The target is a PID domain-containing protein from Sedentaria. The site, approached here by a nanobody, spans a helix bearing both acidic and hydrophobic side chains, a neighbouring strand with backbone available for hydrogen bonding, and their surroundings.

Target sequence: MDSMPSLYRTSHFGVYFLGKVQDINLGGISTRDPDIQLIDRIEEAQLDGKLNMIQKDEEKRMMSVSKYGIKVTDTQKLEVFQRHPLHTVAQIVYYEDSFFKNNIALKIGSVGRNVFDCYVFQCQGEDQAQSICQCVKDVFETVTGRIP

Starting nanobody: QVQLQESGGGLVQAGGSLRLSCAASGSIDSFAAMGWYRQAPGKEREFVAGIRRGGRTSYADSVKGRFTISRDNAKNTVYLQMNSLKPEDTAVYYCAVRRYWIPGLDDEDPENYHYWGQGTQVTVSS

Folding the sequences together gives this model.
Amino acid sequence: MDSMPSLYRTSHFGVYFLGKVQDINLGGISTRDPDIQLIDRIEEAQLDGKLNMIQKDEEKRMMSVSKYGIKVTDTQKLEVFQRHPLHTVAQIVYYEDSFFKNNIALKIGSVGRNVFDCYVFQCQGEDQAQSICQCVKDVFETVTGRIP
Amino acid sequence: QVQLQESGGGLVQAGGSLRLSCAASGSIDSFAAMGWYRQAPGKEREFVAGIRRGGRTSYADSVKGRFTISRDNAKNTVYLQMNSLKPEDTAVYYCAVRRYWIPGLDDEDPENYHYWGQGTQVTVSS
Repeated sequence: MDSMPSLYRTSHFGVYFLGKVQDINLGGISTRDPDIQLIDRIEEAQLDGKLNMIQKDEEKRMMSVSKYGIKVTDTQKLEVFQRHPLHTVAQIVYYEDSFFKNNIALKIGSVGRNVFDCYVFQCQGEDQAQSICQCVKDVFETVTGRIP
Repeated sequence: QVQLQESGGGLVQAGGSLRLSCAASGSIDSFAAMGWYRQAPGKEREFVAGIRRGGRTSYADSVKGRFTISRDNAKNTVYLQMNSLKPEDTAVYYCAVRRYWIPGLDDEDPENYHYWGQGTQVTVSS
């Protein structure tokens, strides 16, 4: 009987960090899909100049996914820029933006608090974006029994 | 910001043809999806035809075989060729776009589109 390999290994992905959107509150009376609501907020921030629209070489990152969560470092793994414990992951969404780029929106919060931030990463292609989302969902489901 | 301008509507006799155009302007490279919707007096807006960035098309049953959606990437424009027009095709026709694509969304649901043109009147006389 095989073990669950994703629980015991770390997956690594080269991505670009586009920025963070703070204080996301998607509550209210909207009947729209929560993924649409999140991406709309991200694109609003980009149009307002508060979030990058395109990748920059200096913002290349290594994203590492494990049972402990998501860690974002420089490409040499010498400096840690972000740590997202698995329990703080509220939503992860892959989307193709209006520039043909494949992005991931990562909504981060704390249990018992209604304050969320969203971190946006540009991937190297559709396959990578899908693999990252699936990897995070697989690890989350295995550890918690839920899908983020 | 994206702005959409429809053109090509008008009055035509049953059996005739019209070609609608929707030109987009603004800070976009491409649309993930674009659609045509129509609204007759006293009715809700209904899906007519859609086209994805990759060229996949879809049509309402009532227009299949008569209408053809296409796009011109160089002009950032989408077209609806309407042939064999019937009086029941009389409506205001709206262009709509989705800037981004997310797996699993219902592309035919008008609530899933953010940007809409002002509409162009198509009137088909008997």

All structures and binding effects described here are predictions, and none is measured. Numbering runs sequentially along each chain and follows no antibody scheme.

At the start, CDR3 supplies most of the interface. Its R99 pairs with target E43, its Y100 and I102 lie against target I36 and I39 on the helix, and its W101 and P103 meet target Y94 on the strand. CDR1 and CDR2 reach the target's stretch from E96 to F100. This design is the first baseline, and each candidate is built on the best design so far.

After R99Q, Y100R and P103V, all in CDR3, the predicted affinity is far lower, and the baseline stands. The original residues provide the salt bridge to target E43, packing along the helix and contact with target Y94. The candidate cannot be placed reliably on the target, so its contacts are unknown, and no single substitution can be blamed.

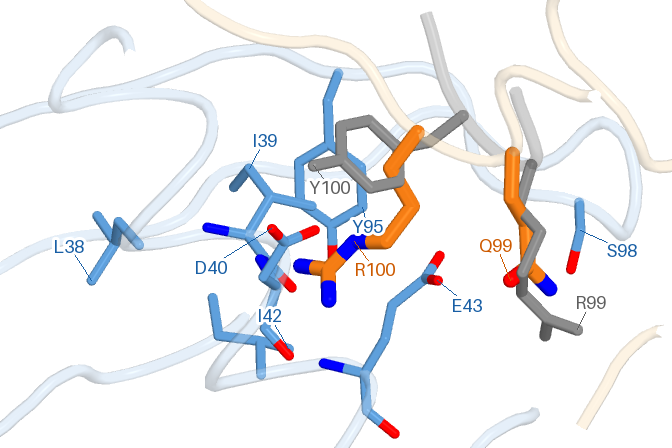
Y100R and R99Q are laid onto the earlier design's pose near target I39, D40, E43 and S98, with old side chains gray, new ones orange and target residues blue. The close-ups each come from a single predicted structure, whose polar contacts are dashed; the text goes by what most predictions agree on, which may be fewer bonds.

The candidate with S30R, P103F and E111D is predicted to be a better binder and becomes the baseline. Binder F103 forms a backbone hydrogen bond with target Y94 and lies along target Y94, Y95 and E96. Proline has no amide hydrogen to donate, so replacing it plausibly lets CDR3 pair more fully with the strand. In CDR1, R30 loses serine's backbone bond to target S98 and only grazes that loop, while binder D111 gains a backbone hydrogen bond to target R32. The strand pairing is an attractive explanation, though it is not isolated here.

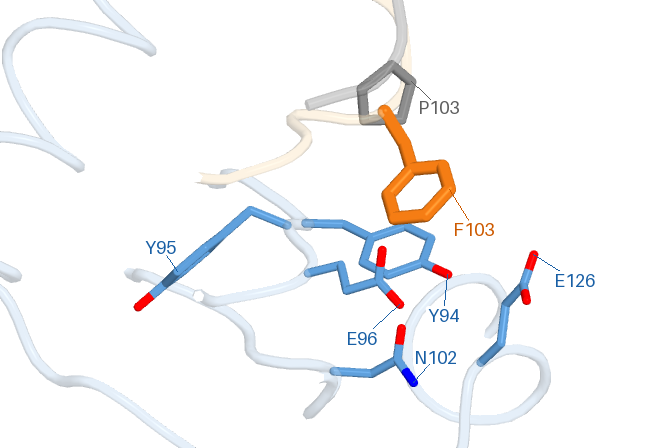
P103F is shown with target Y94, Y95 and E96.

Per the model, A33V with L105M probably boosts affinity, and both are carried forward. Binder position 33, in CDR1, makes no lasting target contact with either side chain, and M105 in CDR3 rests on target D33 and I36 just as leucine does. Elsewhere, R52 and R56 in CDR2 gain salt bridges to target E126, while binder R53 loses its bridge to target E96. The contacts at the substituted positions do not explain the gain.

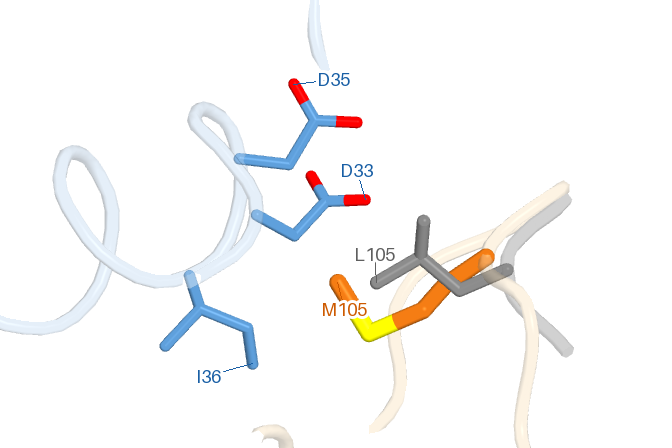
L105M is shown with target D33, D35 and I36.

For the I102F and F103Y variant, the modelled interface binds far worse, and neither is kept. Binder F102 retains isoleucine's contacts with target D35, I36, I39 and V93 and also reaches target Y95, but binder Y103 lacks the backbone bond to target Y94. A ring wedged between helix and strand may disturb the pairing next door, although the tyrosine could contribute too.

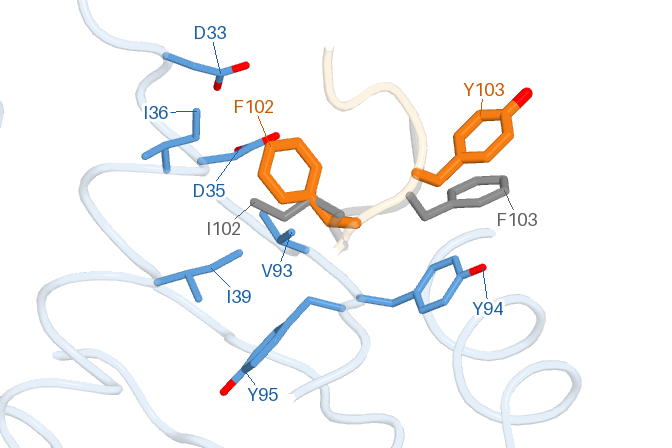
I102F and F103Y are shown with target D35, I36, I39, V93, Y94 and Y95.

R99E with M105E comes up as a large predicted affinity loss and is dropped. In the baseline, binder R99 bridges to target D40 and E43, and binder M105 covers target D33 and I36. No dependable binding arrangement emerges for the candidate. Both substitutions put carboxylates where the target already has them, so repulsion is a reasonable inference.

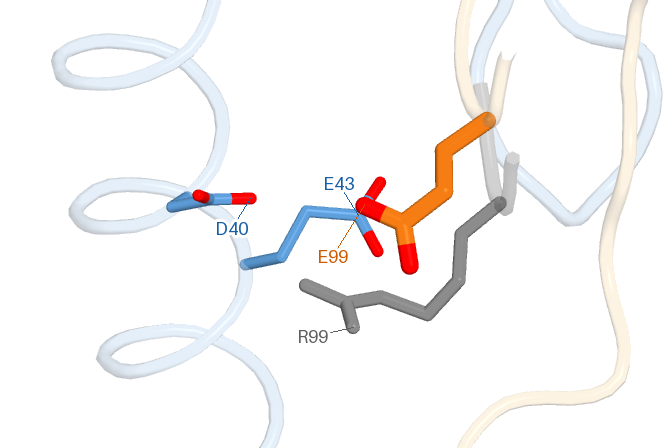
R99E is shown with target D40 and E43.

The R56S and I102L variant is predicted to be affinity-lowering, leaving the baseline unchanged. Serine in CDR2 gives up the salt bridge to target E126, and binder R52 loses its own bridge there. Binder L102 stays on the helix but trades target V93 for Y95, and the backbone bond from binder F103 to target Y94 again disappears. Either the lost charge pairing or the altered side-chain shape could be responsible.

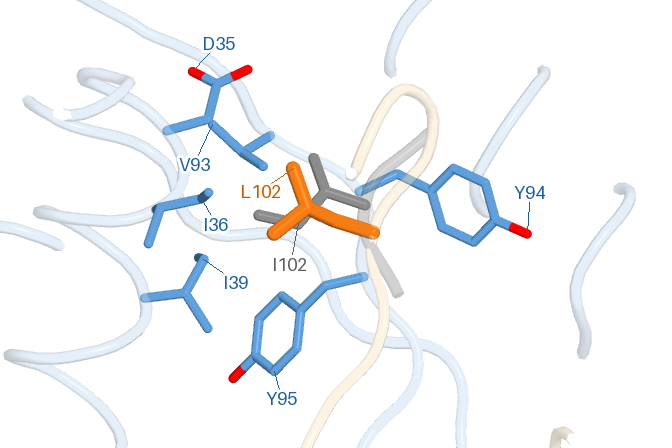
I102L is shown with target D35, I36, I39, V93 and Y95.

After Y100F alone, the computed affinity is higher, and this becomes the baseline. Tyrosine's hydrogen bonds to target D40 and the backbone of target I36 go, while the ring sits against target I36, I39, D40 and E43. Further along CDR3, D111 gains a hydrogen bond to target T31, and N112 bonds to the backbone of target D33. Packing seems to matter more here than the hydroxyl, whose bonds may not repay the cost of removing it from water.

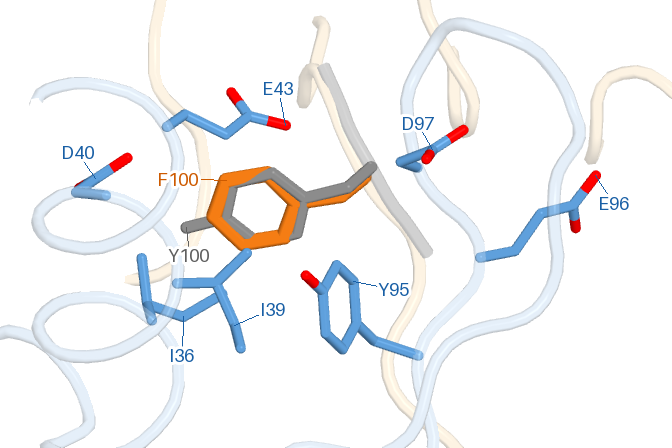
Y100F is shown with target I36, I39, D40 and E43.

The candidate with R99K, F100R and M105T is expected to be a far worse binder and is set aside. Binder K99 holds target E43 but loses D40, perhaps because lysine cannot span the acids as a guanidinium group does. Binder R100 gains a salt bridge to target E43 while leaving target I36, and the shorter T105 no longer reaches target D33. Extra positive charge does not rescue this combination, acidic as the surface is.

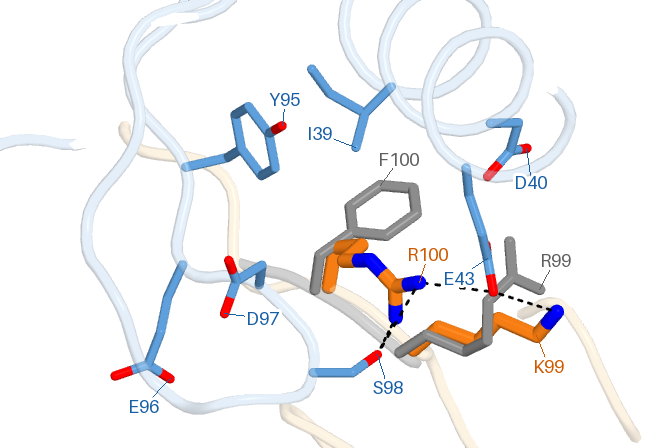
F100R and R99K are shown with target I39, D40, E43 and D97.

By the model's account, F100N probably lowers affinity, so phenylalanine stays. Asparagine hydrogen-bonds to target E43 but stops packing against target I36 and D40, and binder R99 loses its bridge to D40 as binder R98 picks one up. This single substitution suggests that a small polar group is a poor exchange for nonpolar coverage of the helix.

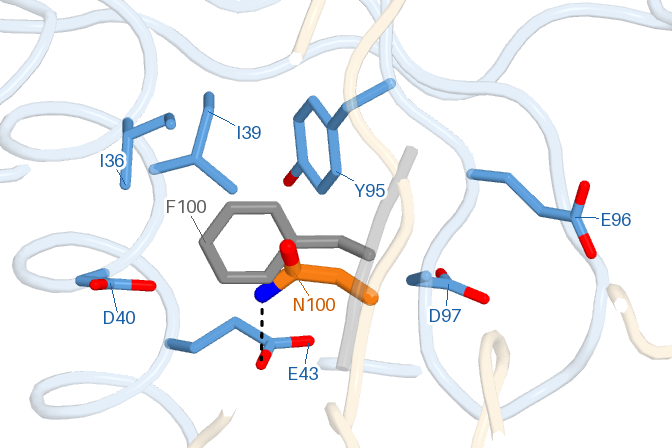
F100N is shown with target I36, I39, D40 and E43.

For the R99E and N112A variant, the interface is predicted to bind far worse, and the baseline holds. Binder E99 replaces the salt bridges with a negative charge close to target E43. Binder A112 loses the bond to the backbone of target D33 and only brushes target I36, while its neighbours lose their hydrogen bonds to target T31 and R32. Both the charge reversal and the loosened end of CDR3 may count.

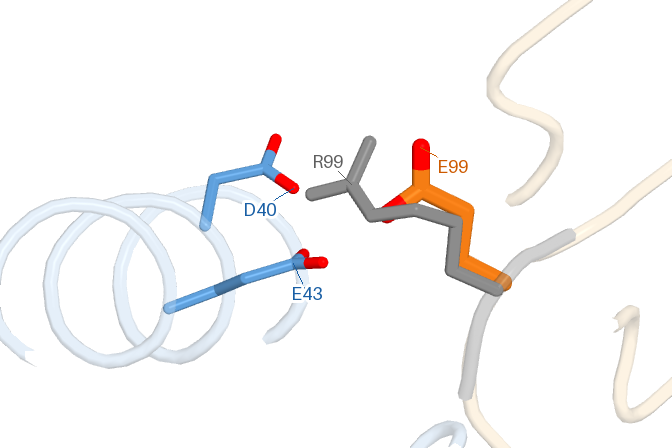
R99E is shown beside target D40 and E43.

D111E registers as possibly making no difference to predicted affinity, and the baseline keeps aspartate. Glutamate makes the same hydrogen bond to target T31 and the same backbone bond to target R32. This reversal suggests that the earlier gain owes more to S30R or P103F than to E111D.

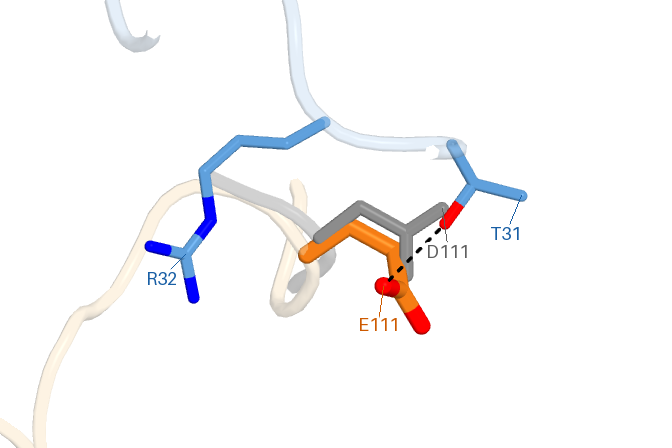
D111E is shown with target T31 and R32.

The R99K and I102W variant is computed to be strongly affinity-lowering and is discarded. It has no trustworthy placement, so the fate of arginine's salt bridges and isoleucine's packing against target D35, I36 and I39 cannot be read. Tryptophan may be too bulky for that space, and lysine may again serve the acids less well.

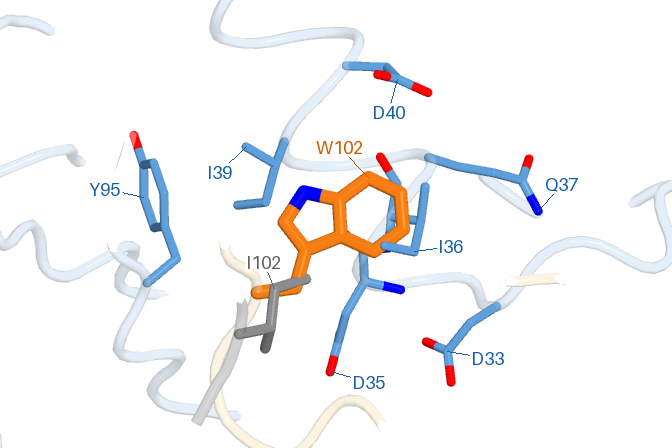
I102W is laid onto the earlier design's pose near target D35, I36, I39 and Y95.

After F100M, the predicted affinity is about the same, and phenylalanine is retained. Methionine keeps the packing on target I36 and I39 while giving up that on D40 and E43. The inference is that covering these isoleucines is the main job of binder position 100, and that it does not require a ring.

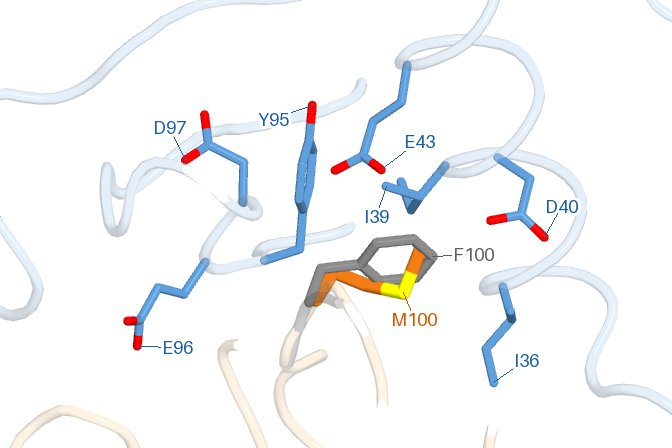
F100M is shown with target I36, I39, D40 and E43.

The candidate with R30S, F103Y and N112F is modelled as a worse binder and is not adopted. Binder S30 only skims target S98 and F100, whereas arginine lies against target S98 and F99. Binder Y103 keeps the strand pairing and adds a hydrogen bond to target Q130, but binder F112 loses asparagine's bond to the backbone of target D33. On the helix, binder R99 lets go of target D40 and binder F100 of target I36. These losses may together outweigh the new bond.

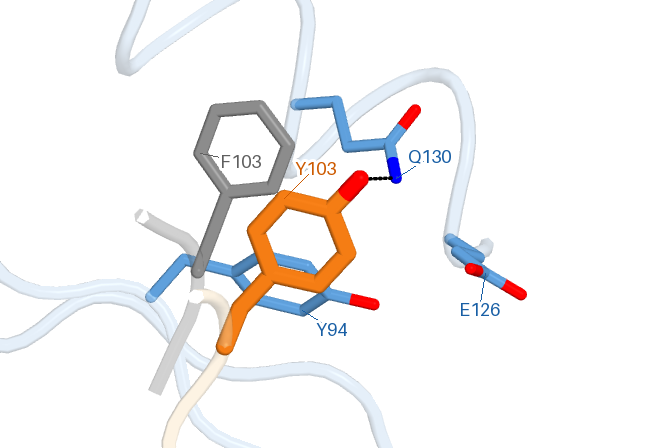
F103Y is shown with target Y94, E126 and Q130.

Per the model, combining R30S, F100Y and M105L probably leaves affinity about where it is, and the baseline is unchanged. Binder S30 hydrogen-bonds to the backbone of target S98, binder Y100 recovers its bonds to the helix, and leucine covers target D33 and I36 as methionine does. The bonds to target T31 and D33 that accompany Y100F vanish. The contacts do not explain why undoing that favorable substitution costs so little in this company, so the preference for phenylalanine may depend on context.

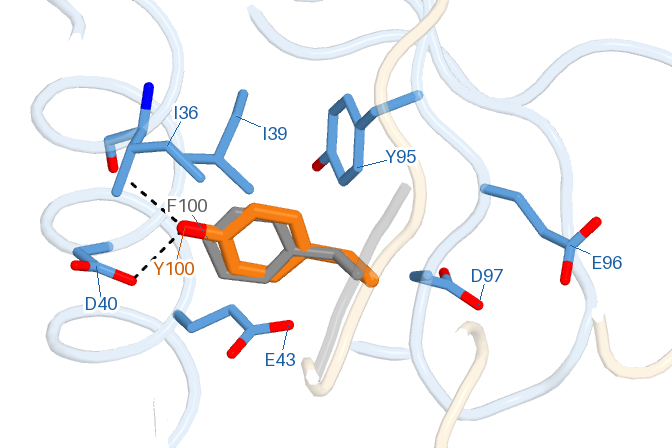
F100Y is shown with target I36, I39, D40 and E43.

For the R99P and F103I variant, the computed interface binds far worse, and neither substitution survives. The model cannot settle on how this candidate sits. Proline removes the charge that pairs with target D40 and E43 and may distort CDR3, while isoleucine removes the ring lying against target Y94. Their effects cannot be separated.

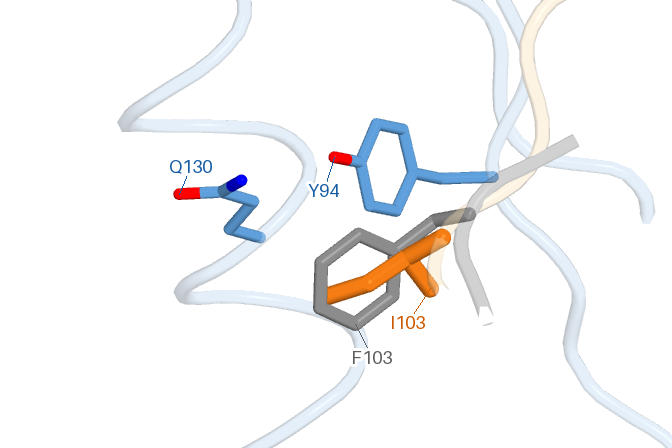
F103I is shown with target Y94 and Q130.

F100V with F103Y comes up as a predicted affinity loss, so the baseline remains. Binder V100 keeps target I39 and touches target Y95 and D97, but abandons I36, D40 and E43 on the helix. Binder Y103 preserves the backbone bond to target Y94 and again hydrogen-bonds to target Q130. Valine may be too short to cover the helix, though a cost from tyrosine cannot be excluded.

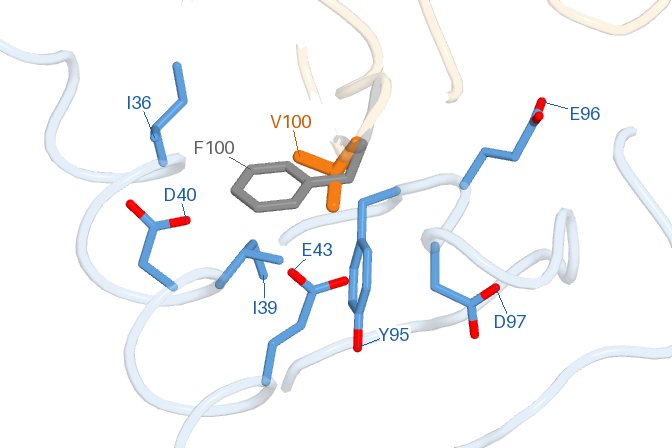
F100V is shown with target I36, I39, D40, E43, Y95 and D97.

The best design overall is the baseline established by Y100F, carrying S30R, A33V, Y100F, P103F, L105M and E111D. It is predicted to bind far better than the start, with moderate confidence in the modelled interface.

Final nanobody: QVQLQESGGGLVQAGGSLRLSCAASGSIDRFAVMGWYRQAPGKEREFVAGIRRGGRTSYADSVKGRFTISRDNAKNTVYLQMNSLKPEDTAVYYCAVRRFWIFGMDDEDPDNYHYWGQGTQVTVSS

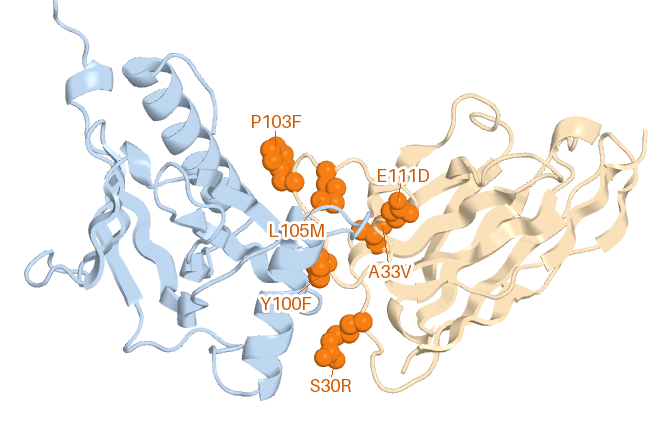
The whole final complex is shown with the target pale blue, the binder pale orange and the side chains that differ from the start as orange spheres.

What the predictions favor against this target is a CDR3 that covers the helix's hydrophobic patch, answers its acids and pairs with the strand. At binder position 99 that means arginine, reaching target D40 and E43. Every candidate replacing it fares far worse, though all carry other substitutions. Binder position 100 suits a large, mostly nonpolar side chain over target I36 and I39, with methionine comparable to phenylalanine and tyrosine tolerated in some company. Isoleucine is favored at binder 102, flanked by W101 and F103, whose backbones bond to target E96 and Y94. Around this core, the predictions support the CDR2 arginines facing target E96 and E126, methionine or leucine at binder 105, either acid at 111 and asparagine at 112.

They disfavor asparagine at binder 100 and, on the weaker evidence of combined substitutions, valine or arginine there, acids at 99 or 105, leucine or aromatic bulk at 102, and tyrosine at 103. A new polar contact is generally a poor trade when it costs packing on target I36.